Mutating a nanobody against an archaeal nascent polypeptide-associated complex protein

The surface this nanobody covers has two parts: a methionine-rich, largely helical stretch at the target's N-terminus, and a group of beta strands offering both hydrophobic and polar groups. The target is the nascent polypeptide-associated complex protein of an unclassified Candidatus Micrarchaeota archaeon.

Target sequence: MMDPKNLEKMMKQLNQMGLKQRSLDAGRVIIECGAENIIISDPSVMEIEMHGQKSYQISGKVSVSAKINEDDLELIMEQAGASHESAEKALADANGDIAKAILNLKGE

The binder is a 113-residue VHH, with three variable loops, CDR1 to CDR3, on a framework.

Starting sequence: DVQLVESGGGLVQPGGSLRLSCAASESIFSGYMMAWYRQGPGEQRELVAVITSIGLAAYADSVKGRFTISRDNAKNMVYLLMSNLRPEDTAVYYCNRLLYEPWGQGTQVTVSS

Co-folded model of the target and the binder:
Amino acid sequence: MMDPKNLEKMMKQLNQMGLKQRSLDAGRVIIECGAENIIISDPSVMEIEMHGQKSYQISGKVSVSAKINEDDLELIMEQAGASHESAEKALADANGDIAKAILNLKGE
Amino acid sequence: DVQLVESGGGLVQPGGSLRLSCAASESIFSGYMMAWYRQGPGEQRELVAVITSIGLAAYADSVKGRFTISRDNAKNMVYLLMSNLRPEDTAVYYCNRLLYEPWGQGTQVTVSS
Repeated sequence: MMDPKNLEKMMKQLNQMGLKQRSLDAGRVIIECGAENIIISDPSVMEIEMHGQKSYQISGKVSVSAKINEDDLELIMEQAGASHESAEKALADANGDIAKAILNLKGE
Repeated sequence: DVQLVESGGGLVQPGGSLRLSCAASESIFSGYMMAWYRQGPGEQRELVAVITSIGLAAYADSVKGRFTISRDNAKNMVYLLMSNLRPEDTAVYYCNRLLYEPWGQGTQVTVSS
């Protein structure tokens, strides 16, 4: 397995040369591709910046979402007492977060 | 699955030089930090060099000043120029995206008088 002490020292070397890096506390990562979204759950996200250019290294549990899942909309409709149209809009506004969509419909 | 092919190893005398090459598919290579590792007989795999997507490099203390990692983003290639080689550098050398689990076959470097 990898030697974590060497990795730590090498990242310090890069930082001394002007590499900025930070770990992002992300809930999930969504990559919007043409007809589908790639969703990365429980992500580990490291932002790397060098000479004003940013890049991201991402790992986690990968899934693909082609469309709004009708079962999710039915759950939101049932739990929040909302129409299909209202549930669809709430889920989109919450970036696919079902619990947030339900809460927003119920309390707001 | 992504393929990584290391090459350029061989038998060299102490003080000699070798250049290792690594070919990777575009999908694993582009935009990622790449690394060289090595594993000597009966030893743990050791991270020896890393390179950022824009070409900045860092090294393990044991190889600093003797090894140079580089990359050619147009060709999806990573290189390790090894100079002033010592018997302690004898190992199988592996190229990979930093922290990526699938490994290639590696390339054997043997430094012996």

None of these binders has been made or assayed, so structures and outcomes alike are computed. Residues are numbered sequentially along each chain, not by an antibody scheme. Each variant is built on the current lead and compared with it, beginning with the starting design.

The first mutation is I54V in CDR2. The starting design has no reliable pose, so the isoleucine's contacts are unknown. Introducing I54V is predicted to leave binding about the same. With one carbon fewer, the binder still cannot be placed with confidence, and I54 stays.

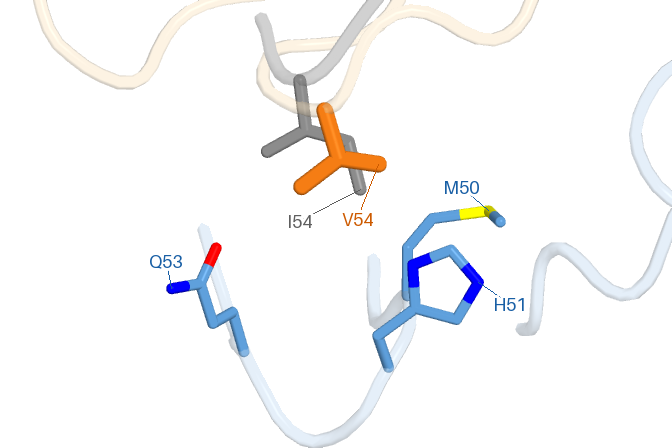
I54V, with the old side chain in gray, the new one in orange, and target M50, H51 and Q53 in blue. Only one of the repeated predictions is pictured each time, with dashes for its possible hydrogen bonds; some don't hold up in repeat predictions, and the text doesn't count them.

Consider I54N, which puts a polar amide in place of the same unplaced isoleucine. It tends to leave modelled binding alone. The asparagine rests against target M50 and hydrogen bonds to target H51, but these contacts bring no clear advantage, and the mutation is dropped.

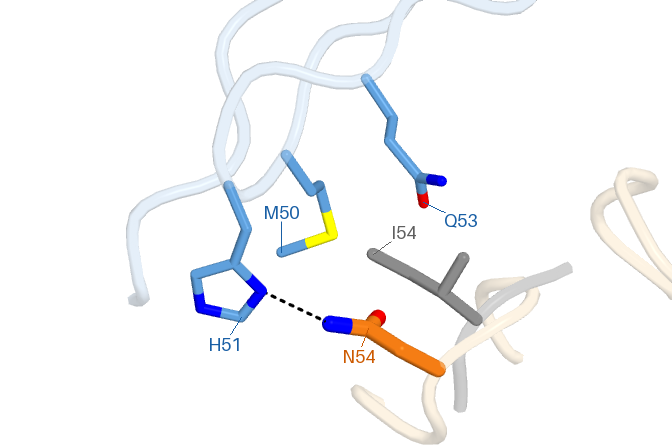
I54N, with target M50, H51 and Q53.

L56Y swaps a CDR2 leucine, also without known partners, for a larger aromatic residue. It yields a binder expected to grip about as firmly as the current lead. The pose remains uncertain, so there are no contacts to interpret, and L56 stays.

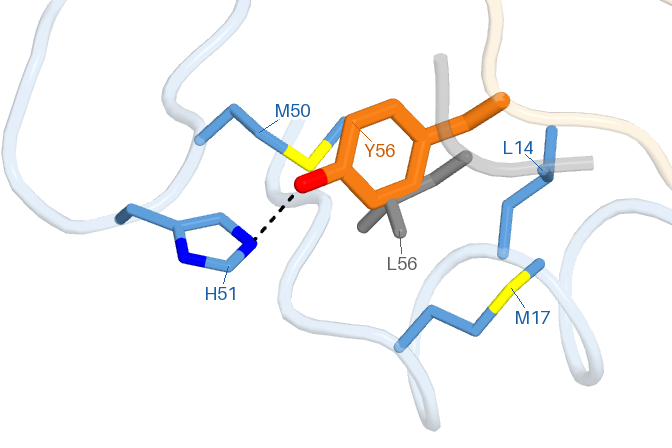
L56Y, with target L14, M17, M50 and H51.

L99G removes a CDR3 side chain whose contacts are likewise undefined. On assessment, the variant outperforms the current lead in predicted binding. The binder now has a pose, although G99 makes no lasting contact with the target. Glycine may let the loop bend differently or remove obstructing bulk. L99G is carried forward.

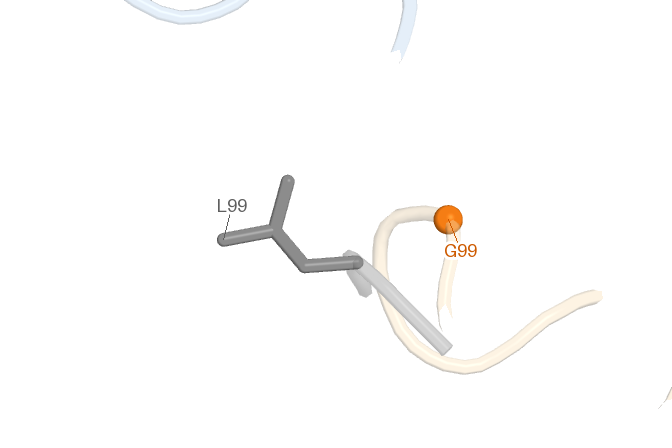
L99G, with the old binder laid onto the new pose and no target residue near enough to draw.

The next variant combines G31L and Y32F in CDR1 with T52M in CDR2. Neither G31 nor Y32 touches the target consistently, while T52 lies against target L14. Introducing the three is predicted to raise binding. L31 meets target I31 and forms a backbone-to-backbone hydrogen bond with target I58. F32 settles against target I40, I58, S59 and V62, and M52 reaches target L14, L19 and I48. Elsewhere, binder I28 gains target I38, binder M33 and S53 engage target Q57, and binder I54 loses target M50. The added nonpolar surface plausibly suits these hydrophobic patches, though this variant cannot apportion the credit. All three mutations enter the current lead.

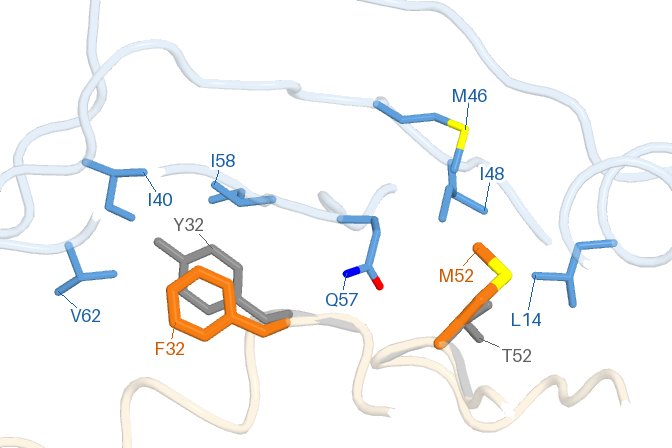
T52M and Y32F, with the old binder laid onto the new pose, beside target L14, I40, I48, I58 and V62.

Consider M33V in CDR1 together with M52H and Y59I in CDR2. M33 touches target M11 and Q57, M52 touches target L14, L19 and I48, and the Y59 backbone hydrogen bonds to target Q13. The combination worsens predicted binding sharply, and no reliable pose remains. Losing two flexible, nonpolar methionines is a plausible cause, but the three effects cannot be separated. The variant is discarded.

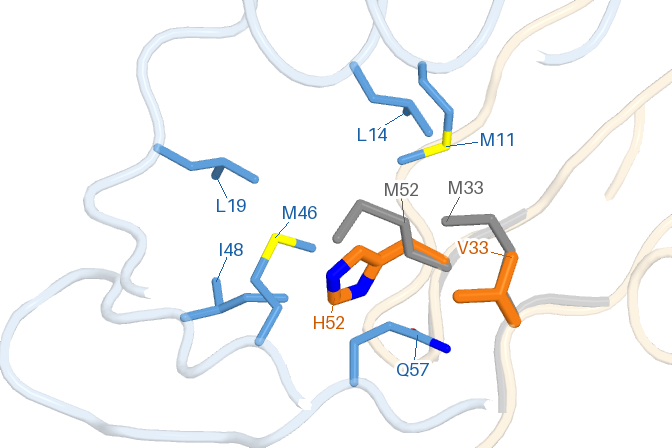
M52H and M33V, with the variant laid onto the earlier pose, beside target M11, L14, L19, I48 and Q57.

S30G removes a CDR1 serine that has no regular partner on the target. The resulting binder is expected to grip about as firmly as the current lead. G30 has no partner either, and a new contact between binder I28 and target I31 makes no clear difference. S30 stays.

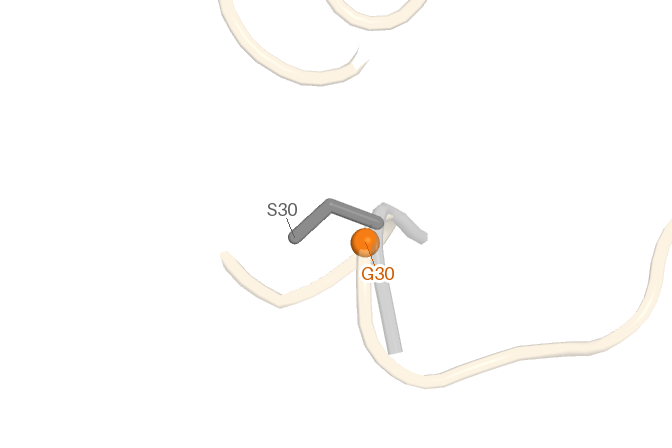
S30G, with no target residue near enough to draw.

F29I replaces the neighboring CDR1 ring, also without a persistent target contact, with a smaller branched side chain. When assessed, it far outperforms the current lead in predicted binding. I29 gains no contact itself, but L31 now packs against target I58. Binder S53 hydrogen bonds to the backbone of target Y56 and packs against target Q57, giving up one hydrogen bond to that glutamine, while F32 loses target S59. The benefit seems indirect, perhaps through a reshaping of CDR1 that also seats CDR2 better. This variant becomes the current lead.

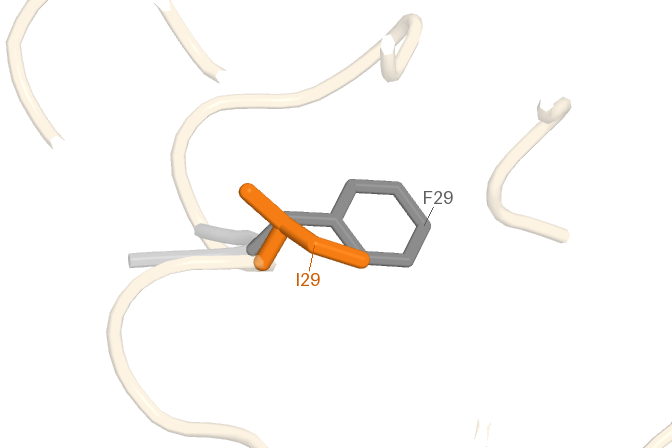
F29I, with no target residue near enough to draw.

S53G strips the side chain from the CDR2 serine that bonds to the target Y56 backbone and both touches and bonds to target Q57. Introducing it is predicted to lower binding. G53 keeps only the backbone hydrogen bond to target Q57, and binder I54 loses target L19 and I48. New contacts from binder L31 and Y100 do not compensate. The hydroxyl probably helps anchor the loop, and S53 is retained.

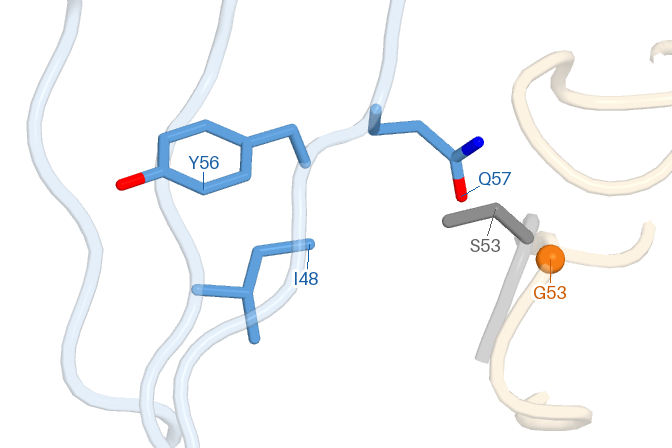
S53G, with target I48, Y56 and Q57.

Consider L31G, M33R and G99L, which restore two starting residues and add a charge. L31 packs and pairs backbones with target I58, M33 touches target M11 and Q57, and G99 has no stable contact. Modelled binding becomes far worse. G31 only grazes target Q57, and R33 only grazes target Q21. Binder L98 and L99 meet target L7, but binder I28, F32 and R45 each lose a contact. Weakened CDR1 packing may explain the result, though no single mutation can be blamed, and none is kept.

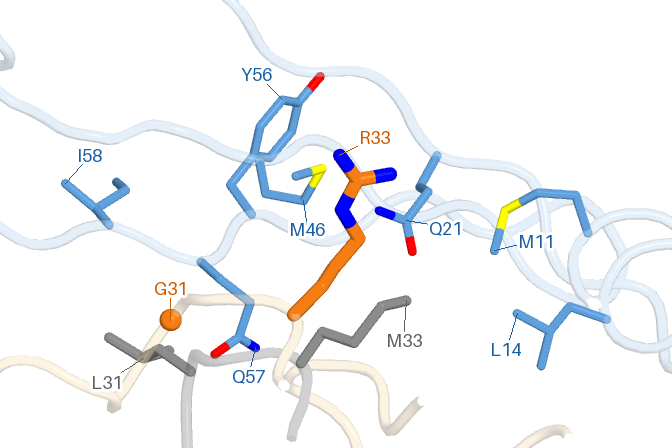
M33R and L31G, with target M11, Q21, Q57 and I58 among the residues drawn.

M52W puts a bulky indole where methionine touches target L14, L19, I48 and Q57. It yields a binder predicted to grip far less firmly. W52 adds target M11 and M46 but loses target L19. Binder S53 loses its bond to target Y56, and binder I54 also parts from target L19. The rigid ring seems to win its contacts by displacing the rest of CDR2, so M52 stays.

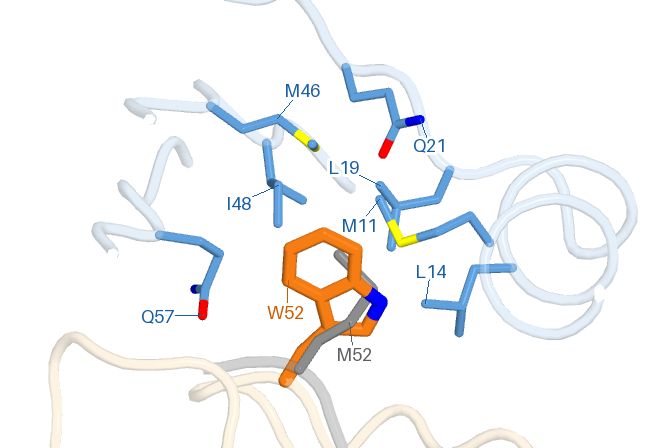
M52W, with target M11, L14, L19, M46, I48 and Q57.

R97E reverses the charge of a CDR3 arginine that hydrogen bonds to the backbone of target G60. In the computed assessment, it falls far short of the current lead. E97 finds no lasting partner, L31 loses both its packing and its hydrogen bond with target I58, and I28 loses target I38, despite gains elsewhere. Glutamate cannot donate a hydrogen bond to a backbone carbonyl, and losing that tether may loosen CDR1 too. R97 stays.

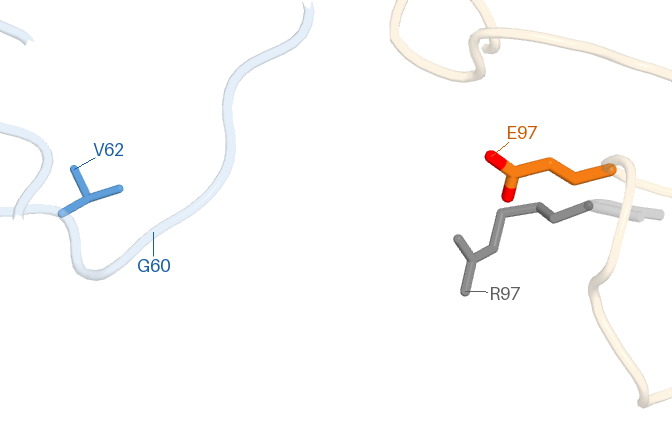
R97E, with target G60 and V62.

M52T returns the starting threonine to the site among target L14, L19, I48 and Q57. Introducing it is predicted to lower binding greatly. T52 reaches only target L14, while binder S53 loses its bond to target Y56 and binder I54 loses target L19. This single reversion shows that methionine matters in the current lead, where it remains. Threonine appears too short for the space, and tryptophan too bulky.

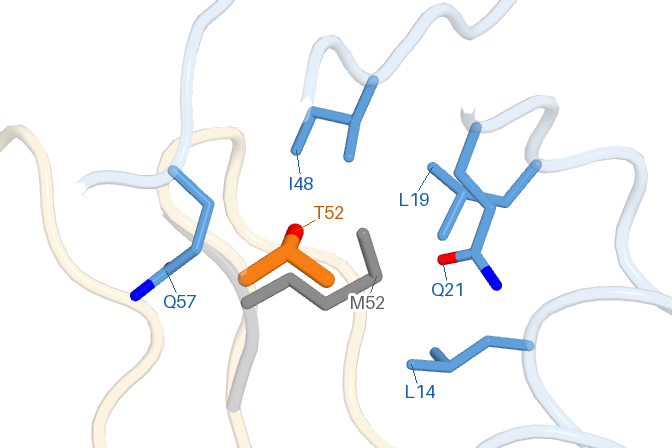
M52T, with target L14, L19, Q21, I48 and Q57.

Consider R97S, which puts a short, neutral side chain in place of the arginine bonded to target G60. It tends to worsen predicted binding. S97 hydrogen bonds to target S59 instead, and the links from binder S53 to target Y56 and from binder I54 to target L19 disappear. Serine costs less than glutamate, perhaps because it can still donate a hydrogen bond, but it lacks arginine's reach. The mutation is dropped.

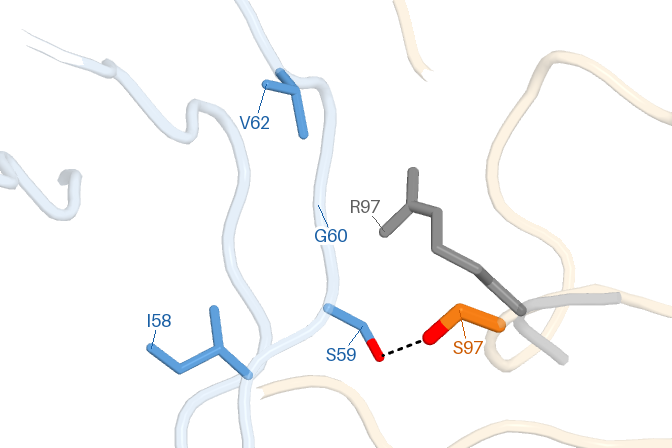
R97S, with target I58, S59, G60 and V62.

Y100N replaces a CDR3 tyrosine lying against target G60 with a small amide. On assessment, it underperforms the current lead in predicted binding by a wide margin. N100 holds no contact, binder S53 loses its bond to target Y56, and binder I54 loses target L19 and M50. Glycine leaves the backbone exposed, and a broad ring probably covers that spot as asparagine cannot. Y100 stays.

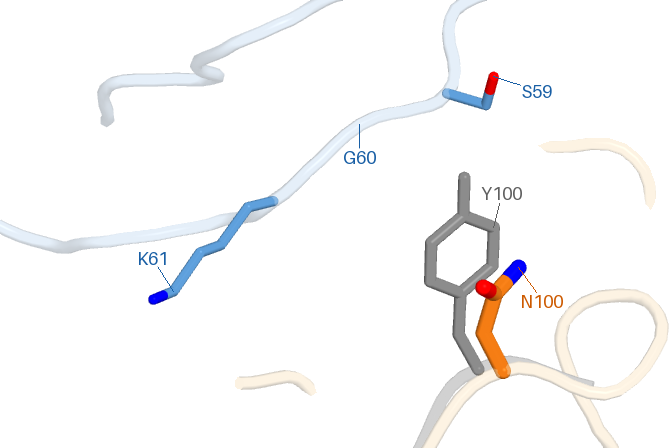
Y100N, with target S59, G60 and K61.

A57V enlarges a CDR2 alanine that only brushes target L14 and M17. It yields a binder expected to grip far less firmly. V57 touches the same residues just as lightly, so its own contacts do not explain the drop. Binder M33 loses target M11, and S53 loses its bond to target Y56 and its packing against target Q57, suggesting that the branched side chain shifts the loops. A57 is retained.

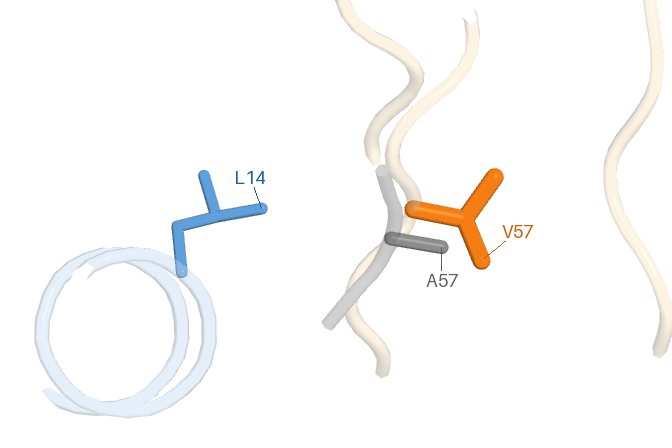
A57V, with target L14.

S53P places proline where serine hydrogen bonds to target Y56 and Q57. Introducing it is predicted to lower binding sharply. P53 rests against target S55 and makes neither bond, while binder L31 loses target I58 and binder M33 loses target M11. Proline lacks both the hydroxyl and the backbone NH, which may be why it fares worse than glycine. It is not kept.

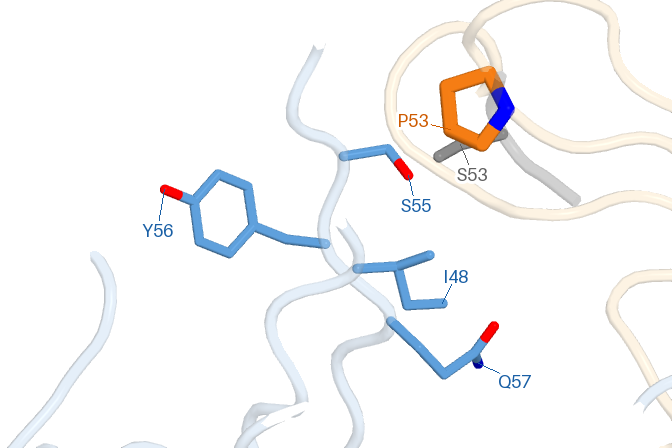
S53P, with target I48, S55, Y56 and Q57.

The best design overall carries F29I, G31L, Y32F, T52M and L99G. Its predicted binding is far better than that of the starting design, and its interface is modelled with moderate confidence.

Final sequence: DVQLVESGGGLVQPGGSLRLSCAASESIISLFMMAWYRQGPGEQRELVAVIMSIGLAAYADSVKGRFTISRDNAKNMVYLLMSNLRPEDTAVYYCNRLGYEPWGQGTQVTVSS

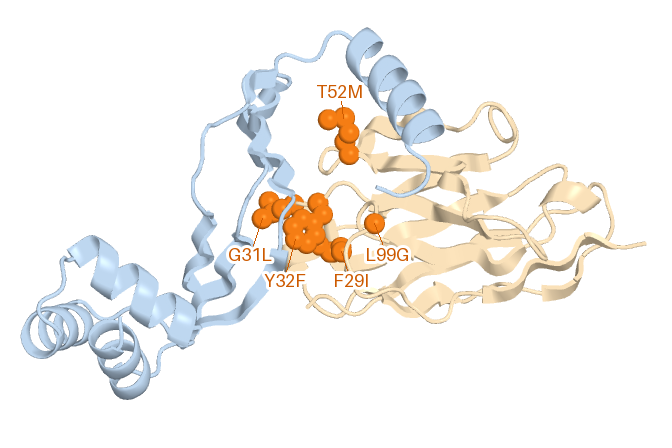
The final complex, with the target in pale blue, the binder in pale orange, and side chains that differ from the start as orange spheres.

On the target's strands, the predictions favor nonpolar packing supported by hydrogen bonds to the backbone. Binder I28, L31 and F32 cover target I31, I38, I40, I58 and V62. Binder position 53 favors a small hydroxyl and a free backbone NH for target Y56 and Q57. Target G60 is best met by a long hydrogen bond donor at position 97 and an aromatic ring at 100. Between helix and strands, position 52 favors a long, flexible, nonpolar side chain, flanked by binder M33, I54 and L56.

The modelled interface also includes binder L47, V50, A58 and the Y59 backbone along the target helix, and framework Y37, R45 and W103 around target M2, though none of these is varied alone. Isoleucine at binder position 29 and glycine at 99 are favored without steady contacts, probably for loop shape.

The predictions argue against threonine or tryptophan at binder position 52, glycine or proline at 53, valine at 57, an acidic or short residue at 97, and asparagine at 100. Above all, they favor side chains that fit without pulling CDR1 or CDR2 off the target's strands.